The target was a VRR-NUC domain-containing protein from Pseudomonadota: MMTVEKDIEKYLIKRAKEIGALVRKCQWVGHNHCPDRILMLPHMTLWVEVKAPKQKPRAGQQREHERMRQHGQWVTVVASRADVDCLIAKLNDSES

The starting binder was a nanobody (VHH): EVQLVESGGGLVQAGGSLRLSCVASGIISSLGNMAWYRQPPGNERDWVATIYRALTQYADSVKGRFTVSRDNAKNTLYLQMNSLEPEDTATYYCWDNVRKIWGQGTLVTVSS

Predicted starting complex, target first:
């Protein structure tokens, strides 16, 4: 049985590939709290943490994500298929 | 060659608002991957906000008070700053993350 978190992650991978992103699973070596997935587009790289609905990143993850953002990285959290759809729409919006 | 010019800075009382503009000179297809940074007096340059297409993200210290936006027809990036605090006092710079160029900066002073 697939957990809700795994379902959301699988959906993220599918939708990201549909807009041409190269998608990889990530782990830090020797450090904690690496975001779950990296999405690579021609002019943008995005790190995505996947959570079950109503869950937020733990305190350690939040600190790591803020450090990454302070170093110019895009780090976002998705906790539903709807969050994934919203993210993909924003990434694919050529007007903006 | 593309140049970035910020404007809209000035003196404002705490609790007030300002909108900064960053105009890109030259003909470009879009301001696709842009950011705002700020340098408080005597300190290092800190990241404030980033925009890529419709996606935005913000430093924790400004989240909920600042909004970055873009008008591609005018080649202009905006930073709407609300509920300003004295700690927001800094020179604000726009940054083009694709072309790796800085603007010259605009000074914002927030008085208590």
């Amino acid at each position: 049985m697939m957990t809700v978190e795994k379902d959301i992650e699988k959906y993220l991978i599918k939708r990201a590939k549909e807009i041409g992103a190269l998608v990889r699973k990530c782990q830090w070596v020797g450090h904690n709290h690496c975001p779950d997935r990296i999405l690579m587009l021609p002019h943008m790289t995005l790190w995505v943490e996947v959570k079950a609905p109503k869950q937020k990143p733990r305190a350690g993850q939040q600190r790591e994500h803020e450090r990454m953002r302070q170093h110019g990285q895009w780090v976002t959290v998705v906790a539903s298929r709807a969050d994934v759809d919203c993210l993909i729409a924003k990434l694919n919006d050529s007007e903006s | 060659e593309v140049q970035l010019v910020e404007s809209g800075g000035g003196l404002v009382q705490a609790g007030g608002s300002l909108r900064l503009s960053c105009v890109a000179s030259g003909i470009i297809s879009s301001l696709g991957n842009m950011a705002w940074y700020r340098q408080p007096p005597g300190n290092e340059r800190d990241w404030v906000a980033t925009i890529y297409r419709a996606l935005t993200q913000y430093a924790d210290s400004v989240k909920g008070r600042f909004t970055v936006s873009r008008d591609n027809a005018k080649n202009t990036l905006y930073l709407q700053m609300n509920s300003l605090e004295p700690e927001d006092t800094a020179t604000y710079y726009c940054w083009d993350n694709v072309r790796k160029i800085w603007g010259q900066g605009t000074l914002v002073t927030v008085s208590s």

The site centred on target Trp74, a strand residue accompanied by Met44, the loop residue His43, and helices bearing Arg69 and Leu91. In the starting design, the binder's CDR2 gathered Thr50, Tyr52, Leu55 and Gln57 around this tryptophan. Binder Asn33 in CDR1 hydrogen-bonded to the backbone of target His43, and framework Trp47 lay against target Arg69 and Gln70.

All structures and outcomes here were computed, and no affinity was measured. Numbering runs sequentially along each chain rather than by an antibody scheme.

## Round 1: Tyr52

Phenylalanine in place of Tyr52 in CDR2 left predicted affinity about the same. Both rings rested against target Met44, Trp74 and Leu91, which suggested that the tyrosine hydroxyl added little on this hydrophobic patch. The starting design remained the current lead.

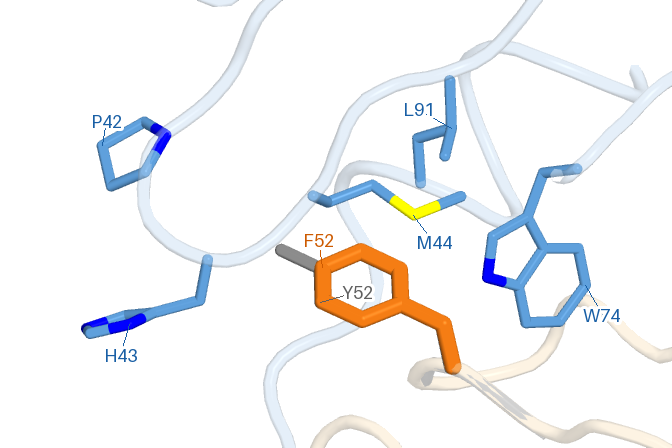
Phenylalanine (orange) in place of binder Tyr52 (gray), with target residues including Met44, Trp74 and Leu91 (blue). Dashes in these pictures mark polar contacts in a single prediction; the description keeps to bonds found in a majority of the models.

## Round 2: Gln57

With threonine in place of Gln57 in CDR2, predicted affinity decreased sharply, and the edit was dropped. Glutamine had lain against target Arg69 and Trp74 while hydrogen-bonding to the backbone of Gln73 and Val75. The variant could not be placed reliably on the target, perhaps because short, branched threonine could not reach those backbone groups.

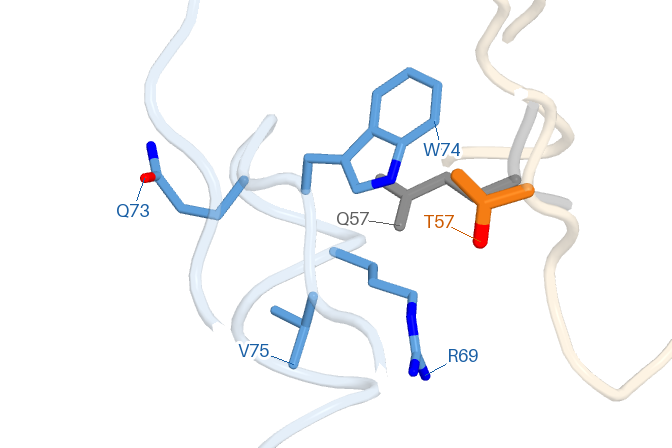
Threonine in place of binder Gln57, with target Arg69, Gln73, Trp74 and Val75.

## Round 3: Tyr52

Asparagine in place of Tyr52 caused a large decrease in predicted affinity, so tyrosine stayed. No dependable bound arrangement emerged. A small polar amide was presumably a poor substitute for the ring that had covered target Met44, Trp74 and Leu91.

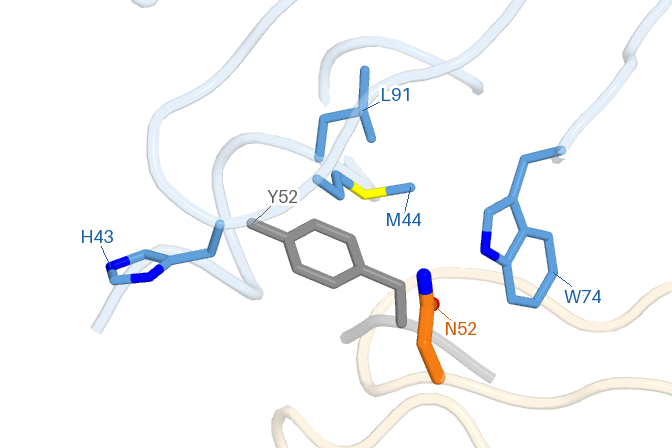
Asparagine in place of binder Tyr52, with target His43, Met44, Trp74 and Leu91.

## Round 4: Ser30

Predicted affinity increased with arginine in place of Ser30 in CDR1, and this design became the current lead. Neither residue made a lasting contact with the target, so the contacts left the gain unexplained.

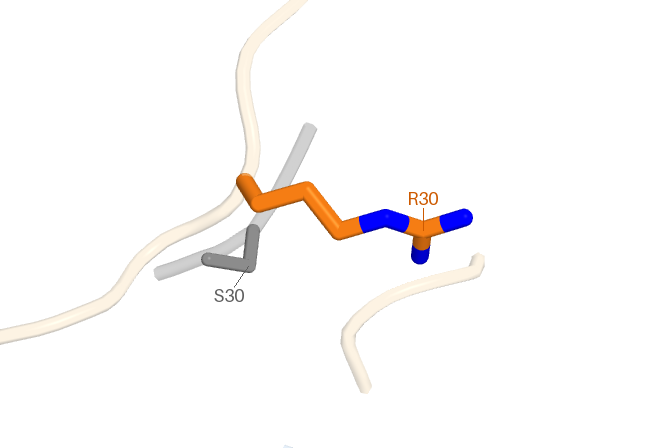
Arginine in place of binder Ser30, with no target residue near enough to be drawn.

## Round 5: Ala54

Threonine in place of Ala54 in CDR2 decreased predicted affinity and was not kept. Alanine had fitted against target Lys90 and Asp93, with a hydrogen bond joining its backbone to that of Lys90. Threonine still touched Asp93 and formed a hydrogen bond to it, but lost its hold on Lys90. Its branched side chain may have prevented the two backbones from approaching closely.

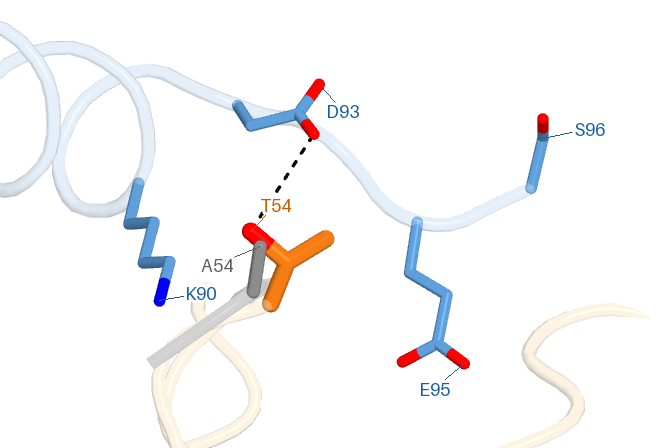
Threonine in place of binder Ala54, with target Lys90, Asp93, Glu95 and Ser96.

## Round 6: Val98

In CDR3, threonine in place of Val98 made no appreciable difference to predicted affinity, and valine stayed. Valine had only grazed target His43, and the similarly sized threonine found no regular partner, so little was lost or gained.

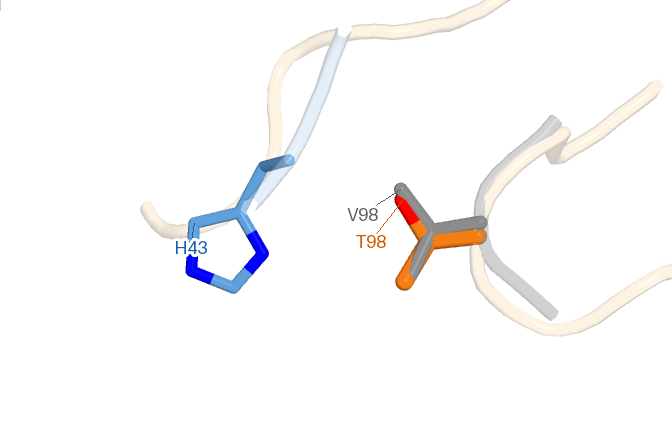
Threonine in place of binder Val98, with target His43.

## Round 7: Thr50

Arginine in place of Thr50 in CDR2 increased predicted affinity and joined Arg30 in the current lead. Threonine had touched only target Trp74. Arginine preserved that contact, reached Gly72, and hydrogen-bonded to the backbone of target Arg69 and Gln73. Its length probably brought hydrogen-bond donors to carbonyl oxygens beyond threonine's reach.

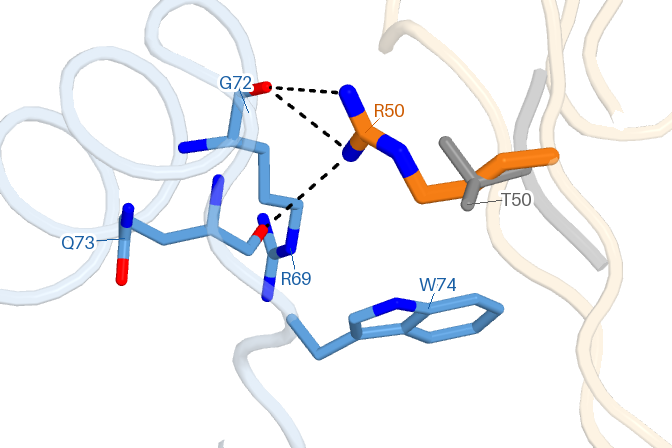
Arginine in place of binder Thr50, with target Arg69, Gly72, Gln73 and Trp74.

## Round 8: Arg30

Predicted affinity held roughly level with glycine in place of Arg30, and the current lead kept arginine. Neither residue engaged the target consistently. Since the whole side chain was dispensable, the earlier gain over serine was hard to attribute to arginine's charge or length.

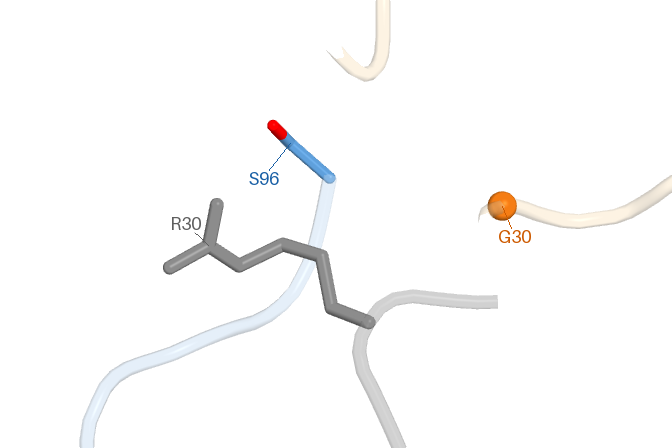
Glycine in place of binder Arg30, with target Ser96 and the old binder laid onto the new pose.

## Round 9: Gly32

Leucine in place of Gly32 in CDR1 brought an increase in predicted affinity and was carried forward. Glycine had made no persistent contact, whereas leucine settled against target His43. Covering part of that histidine plausibly extended the interface, although replacing a flexible glycine could also have steadied the binder's loop.

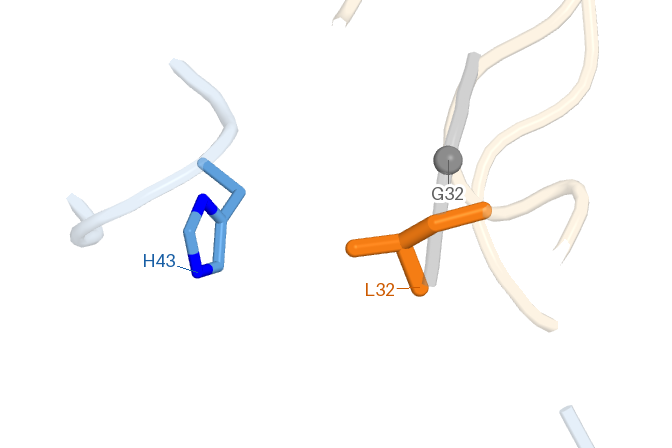
Leucine in place of binder Gly32, with target His43.

## Round 10: Arg50

With glutamine in place of Arg50, predicted affinity was essentially unchanged, and arginine stayed. Glutamine retained the contact with target Trp74 and the bond to the Gln73 backbone, but not the links to Arg69 and Gly72. Elsewhere, binder Asn33 gained a hydrogen bond to target Trp74, while binder Tyr52, Gln57 and Asp60 lost their packing against target His43, Arg69 and Glu66, respectively. Reaching the target backbone, which both arginine and glutamine did and threonine had not, seemed more important than positive charge.

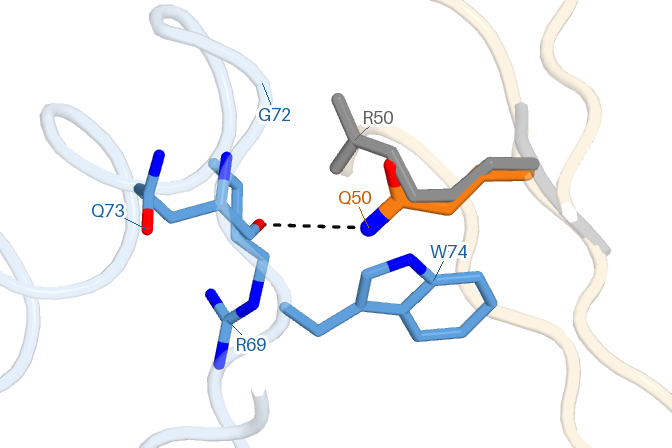
Glutamine in place of binder Arg50, with target Arg69, Gly72, Gln73 and Trp74.

## Round 11: Tyr52

Leucine in place of Tyr52 decreased predicted affinity steeply and was discarded. It still met target Met44 and Trp74, but no longer His43 or Leu91. Target His43 also lost its contact with binder Leu32 and its backbone bond to binder Asn33. Hydrophobicity alone appeared insufficient, as leucine lacked the breadth and flat face of a ring.

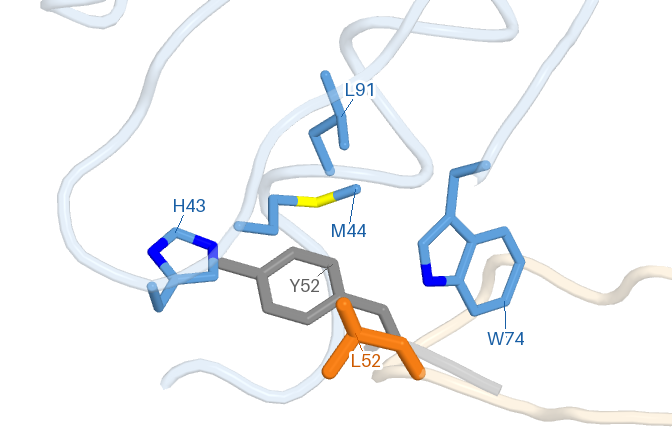
Leucine in place of binder Tyr52, with target His43, Met44, Trp74 and Leu91.

## Round 12: Asn33 and Ile51

Tryptophan in place of Asn33 in CDR1, together with leucine in place of Ile51 in CDR2, left predicted affinity much as it was. Neither was adopted. The new tryptophan exchanged a bond to the target His43 backbone for packing against Met44 and Trp74, and binder Leu32 and Tyr52 lost touch with that histidine. Position 51 merely brushed target Trp74 before and after. Gains and losses may have balanced, but the edits were not tested separately.

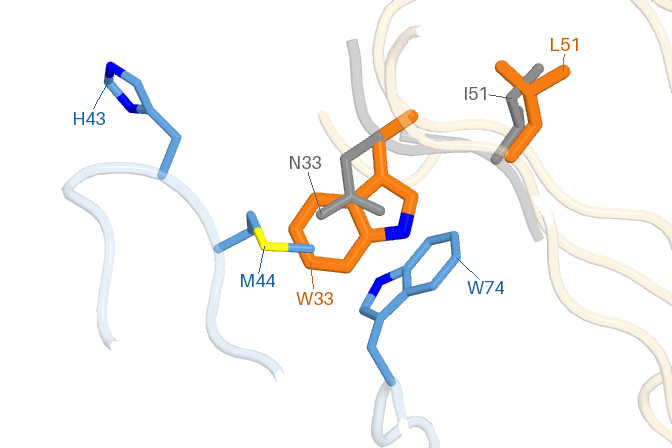
Tryptophan in place of binder Asn33 and leucine in place of Ile51, with target His43, Met44 and Trp74.

## Round 13: Gln57

Phenylalanine in place of Gln57 produced a large decrease in predicted affinity, and glutamine was retained. The ring lay along target Trp74, Val75 and Thr76, but gave up the Arg69 contact and the hydrogen bond to the Val75 backbone. Taken with the threonine result, this suggested that the position needed both reach and a polar tip.

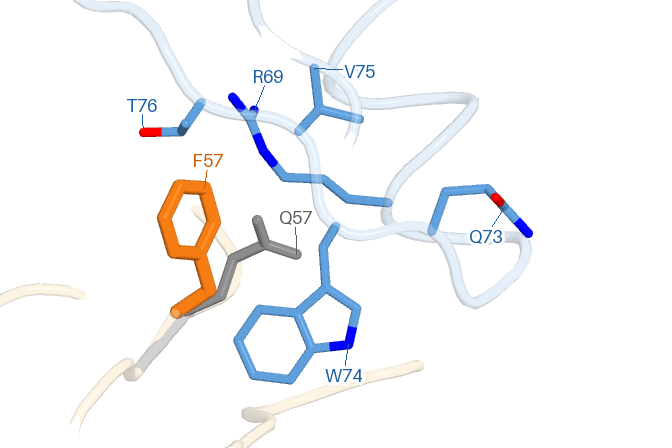
Phenylalanine in place of binder Gln57, with target Arg69, Gln73, Trp74, Val75 and Thr76.

## Round 14: Asn97 and Val98

Glutamine in place of Asn97 and asparagine in place of Val98 together increased predicted affinity, and both entered the current lead. Neither CDR3 position had been in steady contact with the target. Now binder Gln97 hydrogen-bonded to the backbone of target Gly72, and binder Asn98 to that of target His43. Binder Asn33 also gained a bond to target Trp74. Amides apparently suited the accessible backbone of these target loops, though neither edit could be credited alone.

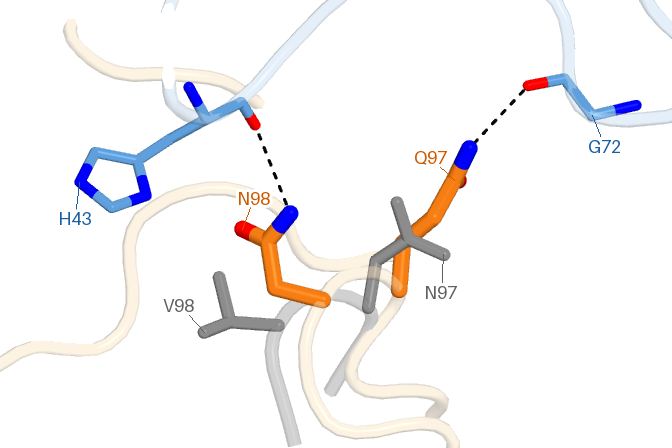
Glutamine in place of binder Asn97 and asparagine in place of Val98, with target His43 and Gly72.

## Round 15: Tyr52

Predicted affinity decreased greatly with serine in place of Tyr52, and the current lead stood. Serine hydrogen-bonded to target His43 and touched Met44 and Trp74, but fell short of Leu91. Binder Arg53 came against the histidine as binder Leu32 left it. The new contacts evidently did not compensate for the missing ring.

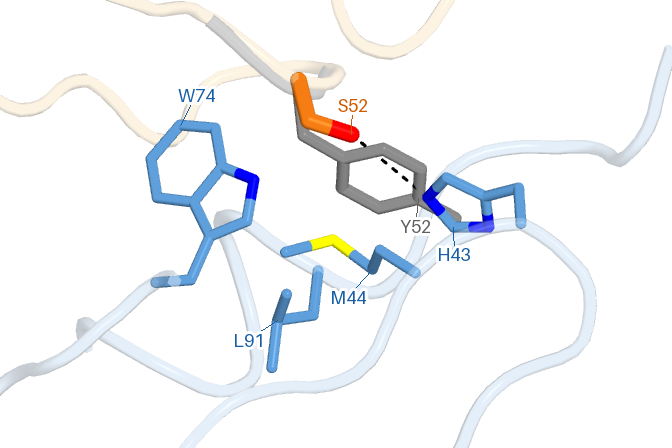
Serine in place of binder Tyr52, with target His43, Met44, Trp74 and Leu91.

## Round 16: Tyr52

Arginine in place of Tyr52 sharply decreased predicted affinity and was set aside. It reached target His43, Met44 and Trp74 but missed Leu91. Binder Leu32 parted from target His43, and binder Asn33 lost its bonds to target His43 and Trp74. A new backbone hydrogen bond from binder Asp60 to target Glu66 did not offset this. A flexible, charged side chain was probably ill suited to the hydrophobic patch, despite its size.

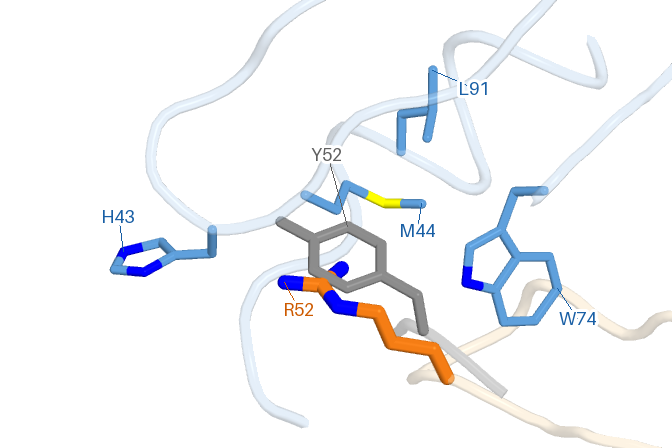
Arginine in place of binder Tyr52, with target His43, Met44, Trp74 and Leu91.

## What the predictions favored

The best design was the one formed in round 14: EVQLVESGGGLVQAGGSLRLSCVASGIISRLLNMAWYRQPPGNERDWVARIYRALTQYADSVKGRFTVSRDNAKNTLYLQMNSLEPEDTATYYCWDQNRKIWGQGTLVTVSS

It carried Arg30, Leu32, Arg50, Gln97 and Asn98, and its predicted affinity was far above that of the starting design, with a confidently modelled interface.

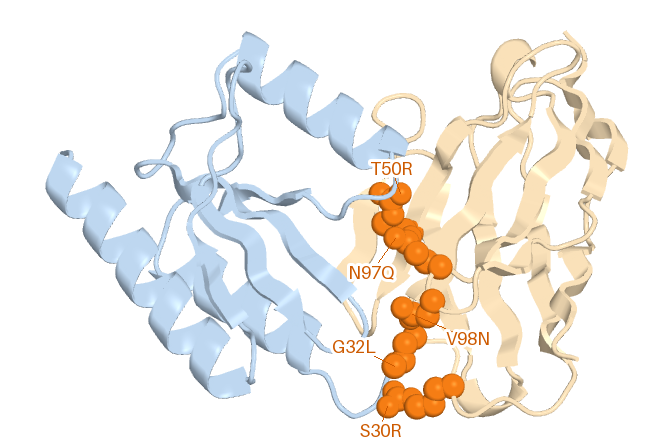
The whole final complex, with the target pale blue, the binder pale orange, and side chains that differ from the start as orange spheres.

The predictions favored an aromatic ring at binder position 52, spanning target Met44, Trp74 and Leu91. Tyrosine and phenylalanine served about equally, whereas the small polar, aliphatic and charged replacements all fared far worse. Leucine at binder position 32 extended the packing to target His43. Binder Trp47, Arg53 and Leu55 also lined the interface, but were never varied.

Around that core, the predictions favored polar side chains able to reach the target's backbone: glutamine at binder position 57, arginine or glutamine at 50, and the pair Gln97 and Asn98. They disfavored a shorter or nonpolar residue at 57, and a branched one at 54, where small alanine allowed the backbones to meet. New contacts did not make up for losing the ring at 52 or the backbone hydrogen bonds at 54 and 57.